# A nanobody against a BrnT family toxin, substitution by substitution

The target, a bacterial BrnT family toxin: MRISYDPNKSQRNLQERQLAFDEVKDFDWQTAIIWQDTRFDYPEPRFLSLGLLNERLHSLCFTPIEGGIRVISFRKANKREMKQYEQERNVSL

The starting binder, a nanobody (VHH): QLQLVESGGGLVQAGGSMRLSCAASRNTADMLVGWHRQAPGKQRELVAKILRSLPIYADSVKGRFTISRDNTKNTVYLQMNSLKVEDTAVYYCAAFNYQTDPRYWGQGTQVTVSS

Predicted starting complex, target first:
Amino acid sequence: MRISYDPNKSQRNLQERQLAFDEVKDFDWQTAIIWQDTRFDYPEPRFLSLGLLNERLHSLCFTPIEGGIRVISFRKANKREMKQYEQERNVSL
Amino acid sequence: QLQLVESGGGLVQAGGSMRLSCAASRNTADMLVGWHRQAPGKQRELVAKILRSLPIYADSVKGRFTISRDNTKNTVYLQMNSLKVEDTAVYYCAAFNYQTDPRYWGQGTQVTVSS
């Protein structure tokens, strides 16, 4: 899977959250929940995901590209998102 | 209501290829669509899923299987190459609009890989 992103955003995320966007390569897509962000009419489709990285739930915002994704944001999940993940993982693909 | 109908299963020799189809009764372009499989005595497991143009694969099938979709036919395909005996299972098509709908399942199609 190709991982694309703005290098300045990844560096800032690494400095502020100790989380480089390249770590998305280890995101557990198999158990992740994924949905489209329809709150706005984005120029490209935007998707939100909750999935595990190193046994810790993370929130990933991305748009699909050929052969992979472009990372928009990447962070640890908050308590509300952890509750959402537990409630919804049994119905996800 | 969405209906999913799998086709293309059957018997194939190890090392062979097979293509499964999942025909949907309506447009699924905005849905997460995928394939799961269940071998006898095993839990159902993800094989592959596709979100728009983004394919996601289980590790056990990466490089051998390819998921694709043709939105003009409301159909999702699973091309299975380099088949192994371990790939023997019932293959189920599934679709999910996570925010609005329950998960939809097809009836399943048997794939049997003989040595």
């Amino acid at each position: 899977m190709r991982i694309s992103y703005d290098p300045n955003k990844s560096q800032r995320n690494l400095q502020e959250r100790q989380l480089a966007f390249d770590e998305v390569k280890d995101f557990d897509w198999q158990t992740a929940i994924i949905w489209q962000d329809t709150r706005f009419d984005y120029p490209e489709p935007r998707f939100l995901s909750l999935g595990l990285l190193n046994e810790r739930l993370h929130s990933l915002c991305f748009t699909p590209i050929e052969g992979g994704i472009r990372v928009i944001s990447f962070r640890k999940a908050n308590k509300r998102e952890m509750k959402q993940y537990e409630q919804e993982r049994n119905v996800s693909l | 209501q969405l209906q999913l109908v799998e086709s293309g299963g059957g018997l194939v020799q190890a090392g062979g290829s097979m293509r499964l189809s999942c025909a949907a009764s309506r447009n699924t372009a905005d849905m997460l669509v995928g394939w799961h499989r269940q071998a006898p005595g095993k839990q159902r497991e993800l094989v592959a899923k596709i979100l728009r143009s983004l394919p996601i694969y289980a590790d056990s099938v990466k490089g051998r299987f390819t998921i694709s979709r043709d939105n003009t036919k409301n159909t999702v395909y699973l091309q299975m190459n380099s088949l192994k005996v371990e790939d023997t299972a019932v293959y189920y098509c599934a679709a999910f609009n996570y925010q609005t709908d329950p998960r939809y399942w097809g009836q399943g199609t048997q794939v049997t890989v003989s040595s």

In the starting complex, the binder's CDR2 lay across a largely hydrophobic target surface formed by strand residues Phe47, Phe62 and Ile69, and reached the helix carrying Trp29 and Gln30. CDR3 met the target's strand at Trp35 and its C-terminal tail, Val91 to Leu93. That terminal leucine sat among binder Leu32, His36, Lys49 and Phe96.

Numbering is sequential along each chain and follows no antibody scheme. All structures and binding outcomes here were computed, not measured. Each candidate was compared with the parent sequence, meaning the best design up to that point.

## CDR3 along the target's strand and tail

Candidate p.Phe96Leu/p.Tyr98Leu showed a large gain in predicted affinity. Binder Tyr98 had rested only against target Trp35, whereas Leu98 fitted among Ile34, Trp35 and Phe47 and made a main-chain hydrogen bond with the backbone of Gln36. Binder Leu96 kept the phenylalanine's contact with target Leu93, which binder Ala94 now reached too. The smaller side chains probably let CDR3 settle closer to the strand, though neither was tested alone. Both substitutions were carried forward.

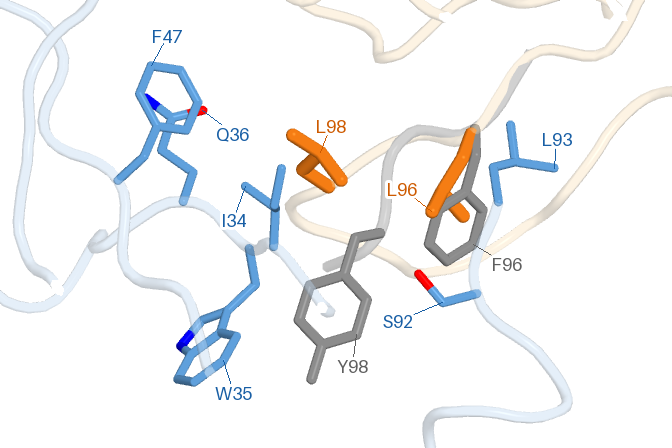
The p.Phe96Leu/p.Tyr98Leu sites, with the old binder laid onto the new pose, old side chains gray, new ones orange, and target Ile34, Trp35, Gln36, Phe47 and Leu93 blue. Throughout, dashed lines are the polar contacts of just the one model drawn; the description keeps to bonds found in a majority of the models.

The substitutions p.Ser53Ala/p.Gln99Ile/p.Arg103Leu left the binder's modelled hold on the target tighter. Each gave up a hydrogen bond: binder Ser53 to the backbone of target Ile65, Gln99 to target Gln36, and Arg103 to the backbone of target Val91. Yet Ile99 still lay against target Gln36 and Thr38, and Leu103 against target Val91 and Leu93, while binder Lys49 gained a bond to the backbone of target Trp29. Burying nonpolar surface may have outweighed bonds for which water competes. This candidate became the parent sequence.

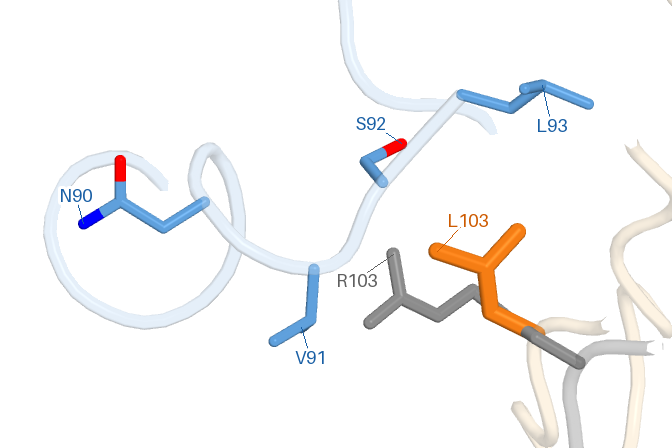
The p.Arg103Leu site beside target Asn90, Val91, Ser92 and Leu93.

## CDR2 and the surroundings of the target's Leu93

With p.Arg52Tyr/p.Ile56Val in place, the binder was predicted to bind worse. Its Tyr52 kept the arginine's contacts with target Pro45 and Phe47 and added Pro64, and its Val56 touched target Gln30 as well as Trp29. However, binder Leu51 lost target Pro64 and binder Leu54 lost target Ile69, suggesting that the new contacts came at the expense of the loop's leucines. Neither substitution was kept.

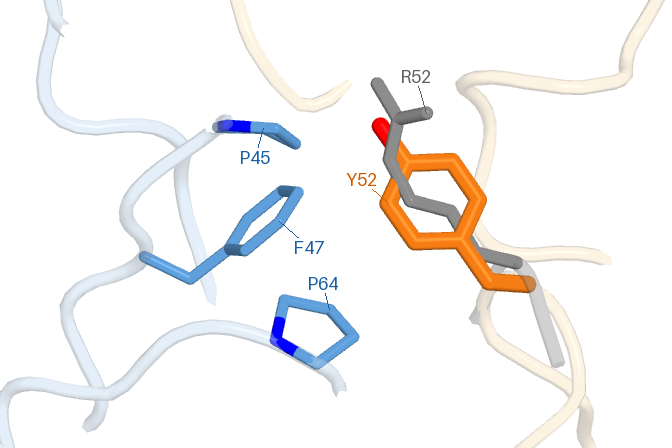
The p.Arg52Tyr site with target Pro45, Phe47 and Pro64.

For computed binding, p.Val33Phe/p.Tyr57Ser was strongly detrimental. Before and after, binder positions 33 and 57 only grazed target Leu93 and Gln30, respectively. The losses appeared elsewhere: binder Arg52 left target Pro45, Leu54 left target Ile69, and Asp59 lost its hydrogen bond to target Gln30. One or both original residues may support the shape of the binding surface from within the nanobody.

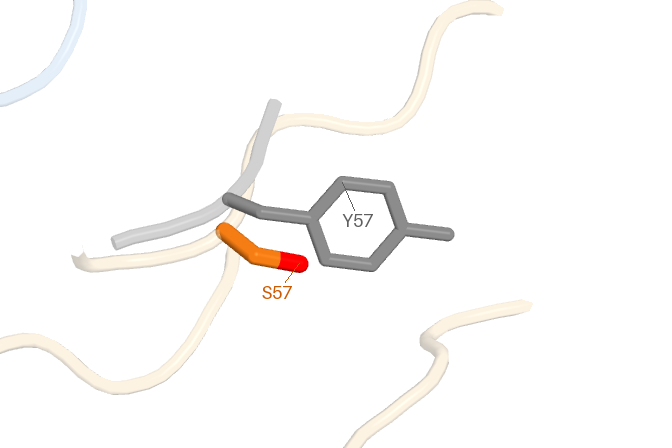
The p.Tyr57Ser site, with no target residue near enough to be drawn.

For p.Ala94Asn/p.Leu96Ile, predicted affinity fell far below that of the parent sequence. Binder Ala94 and Leu96 had both lain against target Leu93. The candidate could not be placed reliably on the target, so its contacts were unknown. A larger, polar amide would be an awkward neighbour for that leucine, and isoleucine's branching near the backbone might also have disturbed the fit.

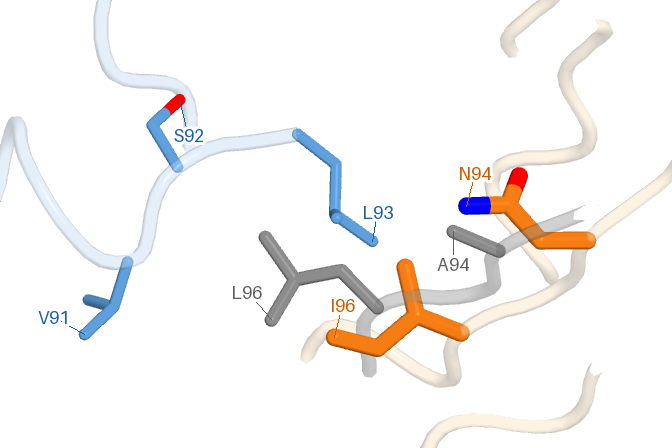
The p.Ala94Asn/p.Leu96Ile sites with target Val91, Ser92 and Leu93.

Candidate p.Ser53 restoration aside, the full set p.Ala53Ser/p.Ile56Thr/p.Leu98Tyr gave a large loss in computed affinity, and no dependable binding geometry emerged. Binder Ala53 had made no lasting contact, but Ile56 had leaned on target Trp29 and Leu98 on target Ile34, Trp35 and Phe47. Returning to the bulky tyrosine plausibly undid the close approach to the strand, while threonine offered the tryptophan a more polar partner.

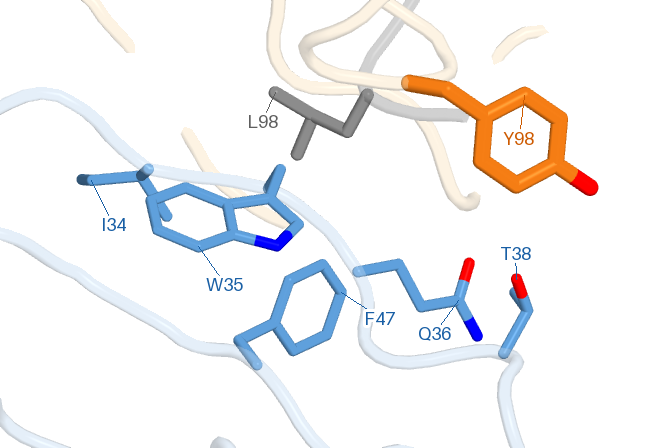
The p.Leu98Tyr site with target Ile34, Trp35, Gln36, Thr38 and Phe47.

The pair p.Leu51Ile/p.Tyr57Leu left the predicted hold much looser. Binder Leu51 had spanned target Phe47, Phe62 and Pro64. Isoleucine kept only Phe47 of these and turned to target Ile34, which binder Leu98 lost. Binder position 57 stayed at the margin of target Gln30. Shape may therefore matter as much as hydrophobicity at 51, although removing Tyr57 had already accompanied a large loss.

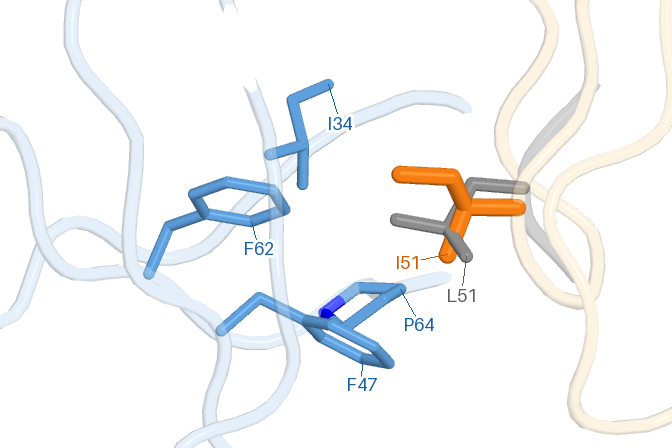
The p.Leu51Ile site with target Ile34, Phe47, Phe62 and Pro64.

Carrying p.Leu54Tyr/p.Tyr57Thr, the binder was expected to bind far worse. In the parent sequence, Leu54 nestled against target Met1, Gly68 and Ile69, but this candidate's position on the target was too uncertain to interpret. The tyrosine's hydroxyl may have suited that spot poorly, or the loss of binder Tyr57 may again have been the cost.

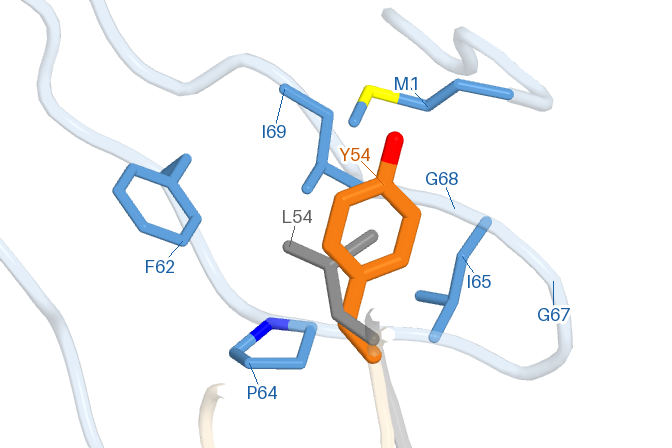
The p.Leu54Tyr site, laid onto the earlier design's pose, with target Met1, Phe62, Pro64, Gly68 and Ile69.

## CDR2 and the rim beside the target's Trp35

As far as modelled binding went, p.Ala53Ser/p.Asp101Arg was beneficial. Neither old residue had held a steady contact. Binder Ser53 recovered its hydrogen bond to the backbone of target Ile65, and Arg101 lay against target Trp35 while forming a salt bridge with target Glu88. Arginine has the reach and charge for an indole near a carboxylate, which aspartate lacks, though the gain could not be divided between the substitutions. Both entered the parent sequence.

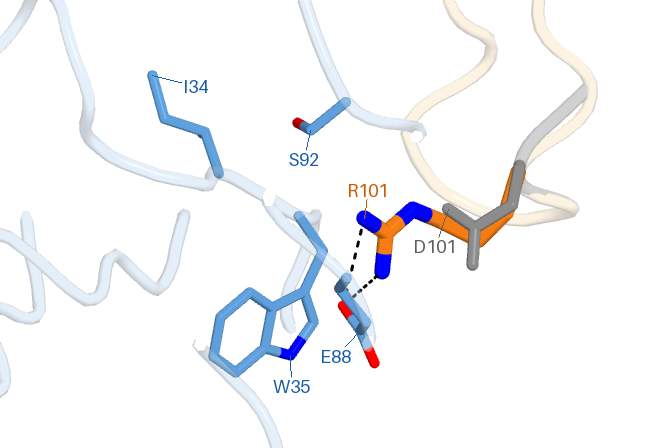
The p.Asp101Arg site with target Ile34, Trp35, Glu88 and Ser92.

For p.Leu51Thr/p.Arg52Ser, computed affinity dropped steeply. Binder Thr51 retained none of the leucine's contacts with target Phe47, Phe62 and Pro64. Binder Ser52 merely brushed Pro64, whereas arginine had covered target Pro45 and Phe47. The short polar side chains apparently left this hydrophobic surface uncovered, and new contacts from binder Lys49 and Ile56 to target Gln30 did not compensate.

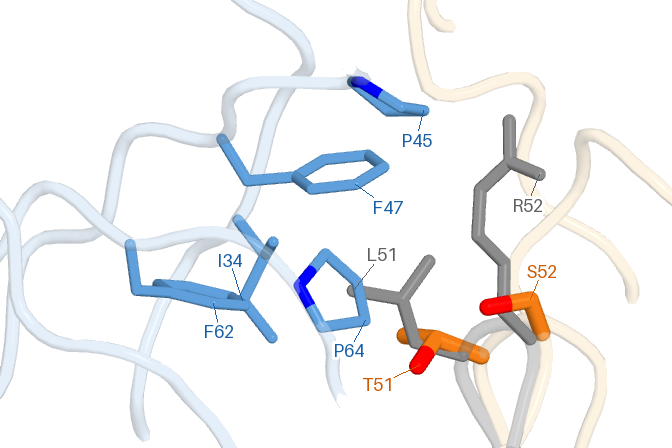
The p.Leu51Thr/p.Arg52Ser sites with target Ile34, Pro45, Phe47, Phe62 and Pro64.

Candidate p.Lys49Glu/p.Arg101Trp/p.Leu103Ile showed a large loss in predicted affinity and gave no trustworthy complex. Binder Lys49 had hydrogen-bonded to the backbones of target Trp29 and Leu93, a donor role that glutamate cannot fill. Tryptophan at 101 could not reproduce the salt bridge to target Glu88. Either seemed a likelier cause than the isomer swap beside target Val91 and Leu93, but none was isolated.

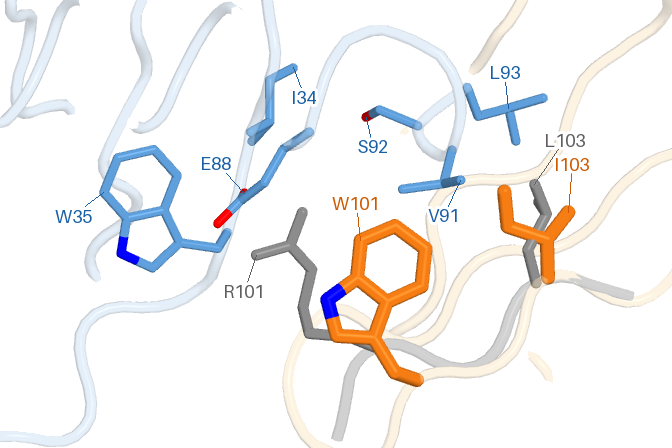
The p.Arg101Trp/p.Leu103Ile sites, laid onto the earlier design's pose, with target Trp35, Glu88, Val91 and Leu93.

The substitutions p.Arg52Phe/p.Arg101Val made the modelled grip much weaker. Binder Val101 held neither target Trp35 nor Glu88. Binder Phe52 kept target Phe47 but exchanged Pro45 for Pro64, while Leu51 lost target Phe47 and Pro64 and Leu54 lost target Ile69. This resembled the Tyr52 candidate, suggesting that a ring at 52 competes with Leu51 for the same surface.

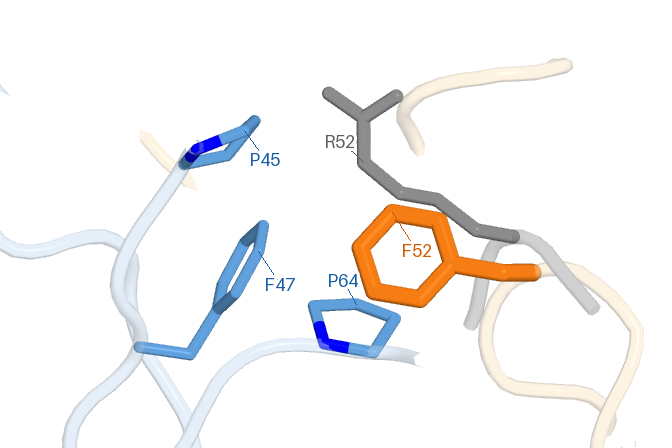
The p.Arg52Phe site with target Pro45, Phe47 and Pro64.

With p.Leu96Tyr/p.Arg101Tyr, the binder was predicted to bind far worse. Neither tyrosine engaged the target consistently, so position 96 lost target Leu93 and position 101 lost target Trp35 and Glu88. Packing also lapsed between binder Lys49 and target Leu93, and between binder Leu103 and target Val91. Tyrosine at 96 may have been too large or polar to let the tail seat properly.

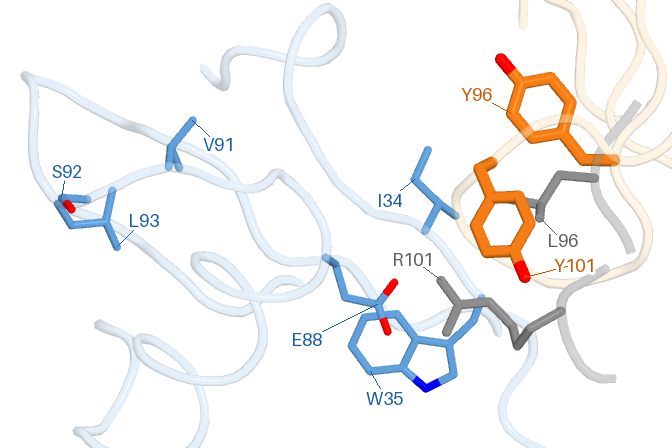
The p.Leu96Tyr/p.Arg101Tyr sites with target Trp35, Glu88, Val91 and Leu93.

## The target's strands around Phe47 and Ile69

In terms of predicted binding, p.Leu51Trp/p.Leu96Ile/p.Leu98Thr was detrimental. Binder Trp51 still covered target Phe47, Phe62 and Pro64, although neighbouring Arg52 lost target Pro45 and Phe47. Binder Ile96 kept target Leu93 and added Ser92, while binder His36 lost Leu93. Binder Thr98 preserved the main-chain bond to target Gln36 but none of the leucine's packing, so that bond was probably not enough by itself.

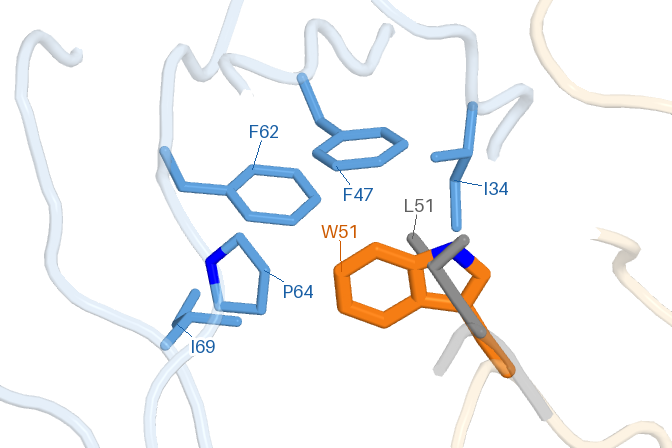
The p.Leu51Trp site with target Ile34, Phe47, Phe62, Pro64 and Ile69.

For p.Leu54His/p.Ala95Tyr/p.Leu98Met, expected affinity fell sharply. Binder His54 kept target Met1 but lost Gly68 and Ile69. Binder Met98 retained target Phe47 and the Gln36 backbone bond but lost Ile34 and Trp35, and position 95 remained peripheral to target Leu93. Binder Leu51 also shifted from target Phe47 and Pro64 toward Trp29, so poorer hydrophobic packing in both loops was a plausible cause.

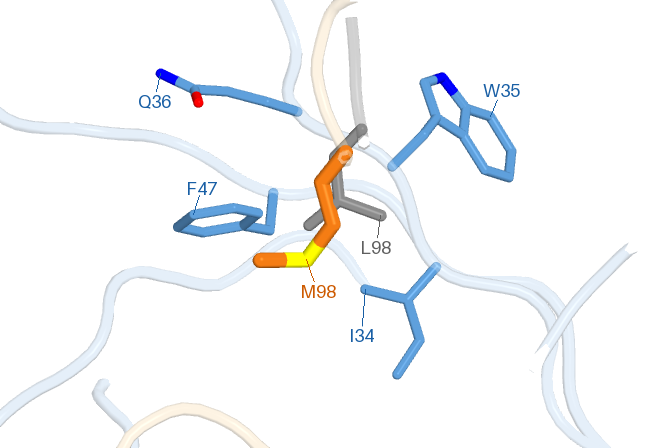
The p.Leu98Met site with target Ile34, Trp35, Gln36 and Phe47.

Candidate p.Arg52Glu/p.Leu54Phe showed essentially no change in computed affinity. Binder Glu52 traded target Pro45 and Phe47 for Pro64, while binder Phe54 kept target Met1, Gly68 and Ile69 and also reached Trp29. A gain at 54 might have offset a loss at 52, or both might have been neutral. The parent sequence was retained.

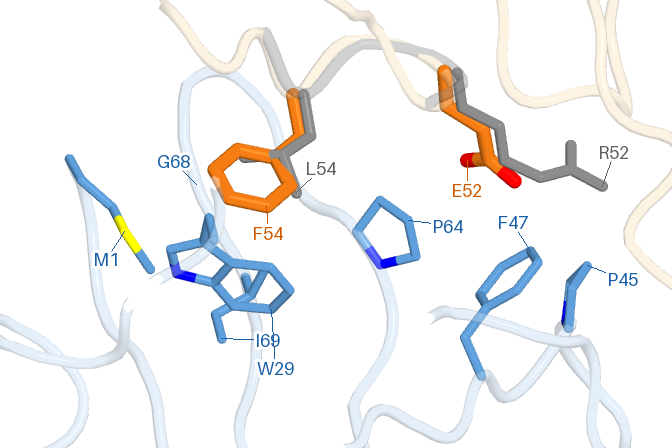
The p.Arg52Glu/p.Leu54Phe sites with target Met1, Trp29, Pro45, Phe47, Pro64, Gly68 and Ile69.

The substitutions p.Leu51Ala/p.Leu98Ile/p.Arg101Glu left the predicted hold far looser. No reliable arrangement of the complex emerged, leaving only the old contacts as a guide. Alanine was probably too short to cover target Phe47, Phe62 and Pro64, isoleucine changed the shape offered to target Ile34 and Trp35, and glutamate would have faced a like charge at target Glu88.

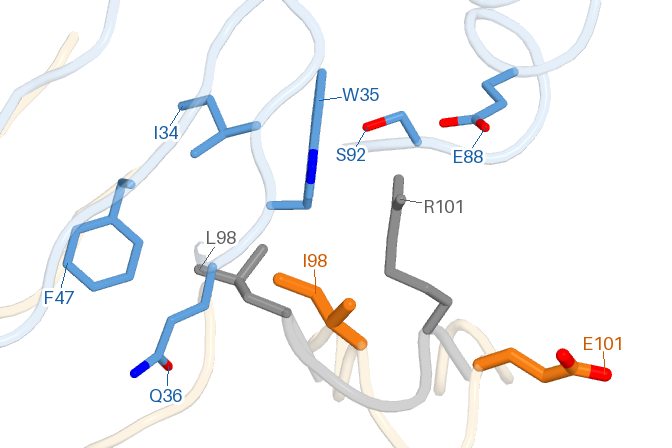
The p.Leu98Ile/p.Arg101Glu sites, laid onto the earlier design's pose, with target Ile34, Trp35, Gln36, Phe47 and Glu88.

## The interface as a whole

The best design overall carried p.Phe96Leu/p.Tyr98Leu/p.Gln99Ile/p.Asp101Arg/p.Arg103Leu, all in CDR3, with position 53 back at its original serine. It was predicted to bind far better than the starting nanobody, through a confidently modelled interface.

Its sequence: QLQLVESGGGLVQAGGSMRLSCAASRNTADMLVGWHRQAPGKQRELVAKILRSLPIYADSVKGRFTISRDNTKNTVYLQMNSLKVEDTAVYYCAALNLITRPLYWGQGTQVTVSS

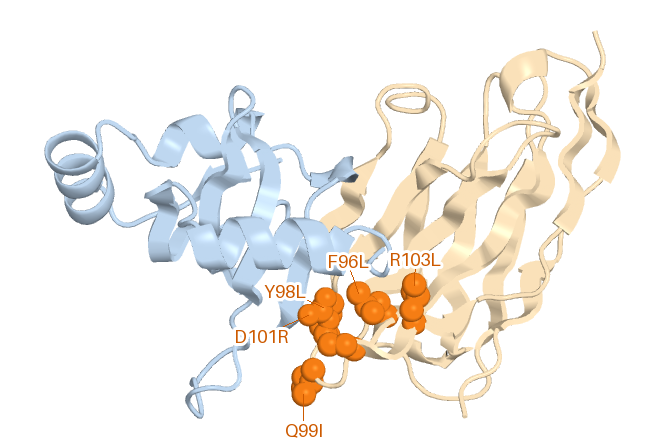
The whole final complex, with the target pale blue, the binder pale orange and side chains that differ from the start as orange spheres.

Because substitutions always came in groups, the preferences at single positions remained inferences. The predictions favored well-fitting aliphatic side chains on the target's strands: binder Leu51 on target Phe47, Phe62 and Pro64, Leu98 on target Ile34, Trp35 and Phe47 with its backbone bonded to Gln36, and Ile99 beside target Gln36 and Thr38. Binder position 54 suited leucine, or possibly phenylalanine, and Ile56 covered target Trp29. The target's terminal Leu93 was best enclosed by compact nonpolar residues, namely binder Ala94, Leu96 and Leu103.

The favored polar residues had specific partners: binder Lys49 with the backbones of target Trp29 and Leu93, Arg101 with target Trp35 and Glu88, and, less certainly, Ser53 with the backbone of target Ile65. The predictions argued against short or β-branched residues at binder positions 51 and 98, aromatic rings at 52, 96 and 98, and acidic residues at 49 and 101. They also favored keeping binder Tyr57, whose replacement always accompanied a large predicted loss despite its slight contact with the target.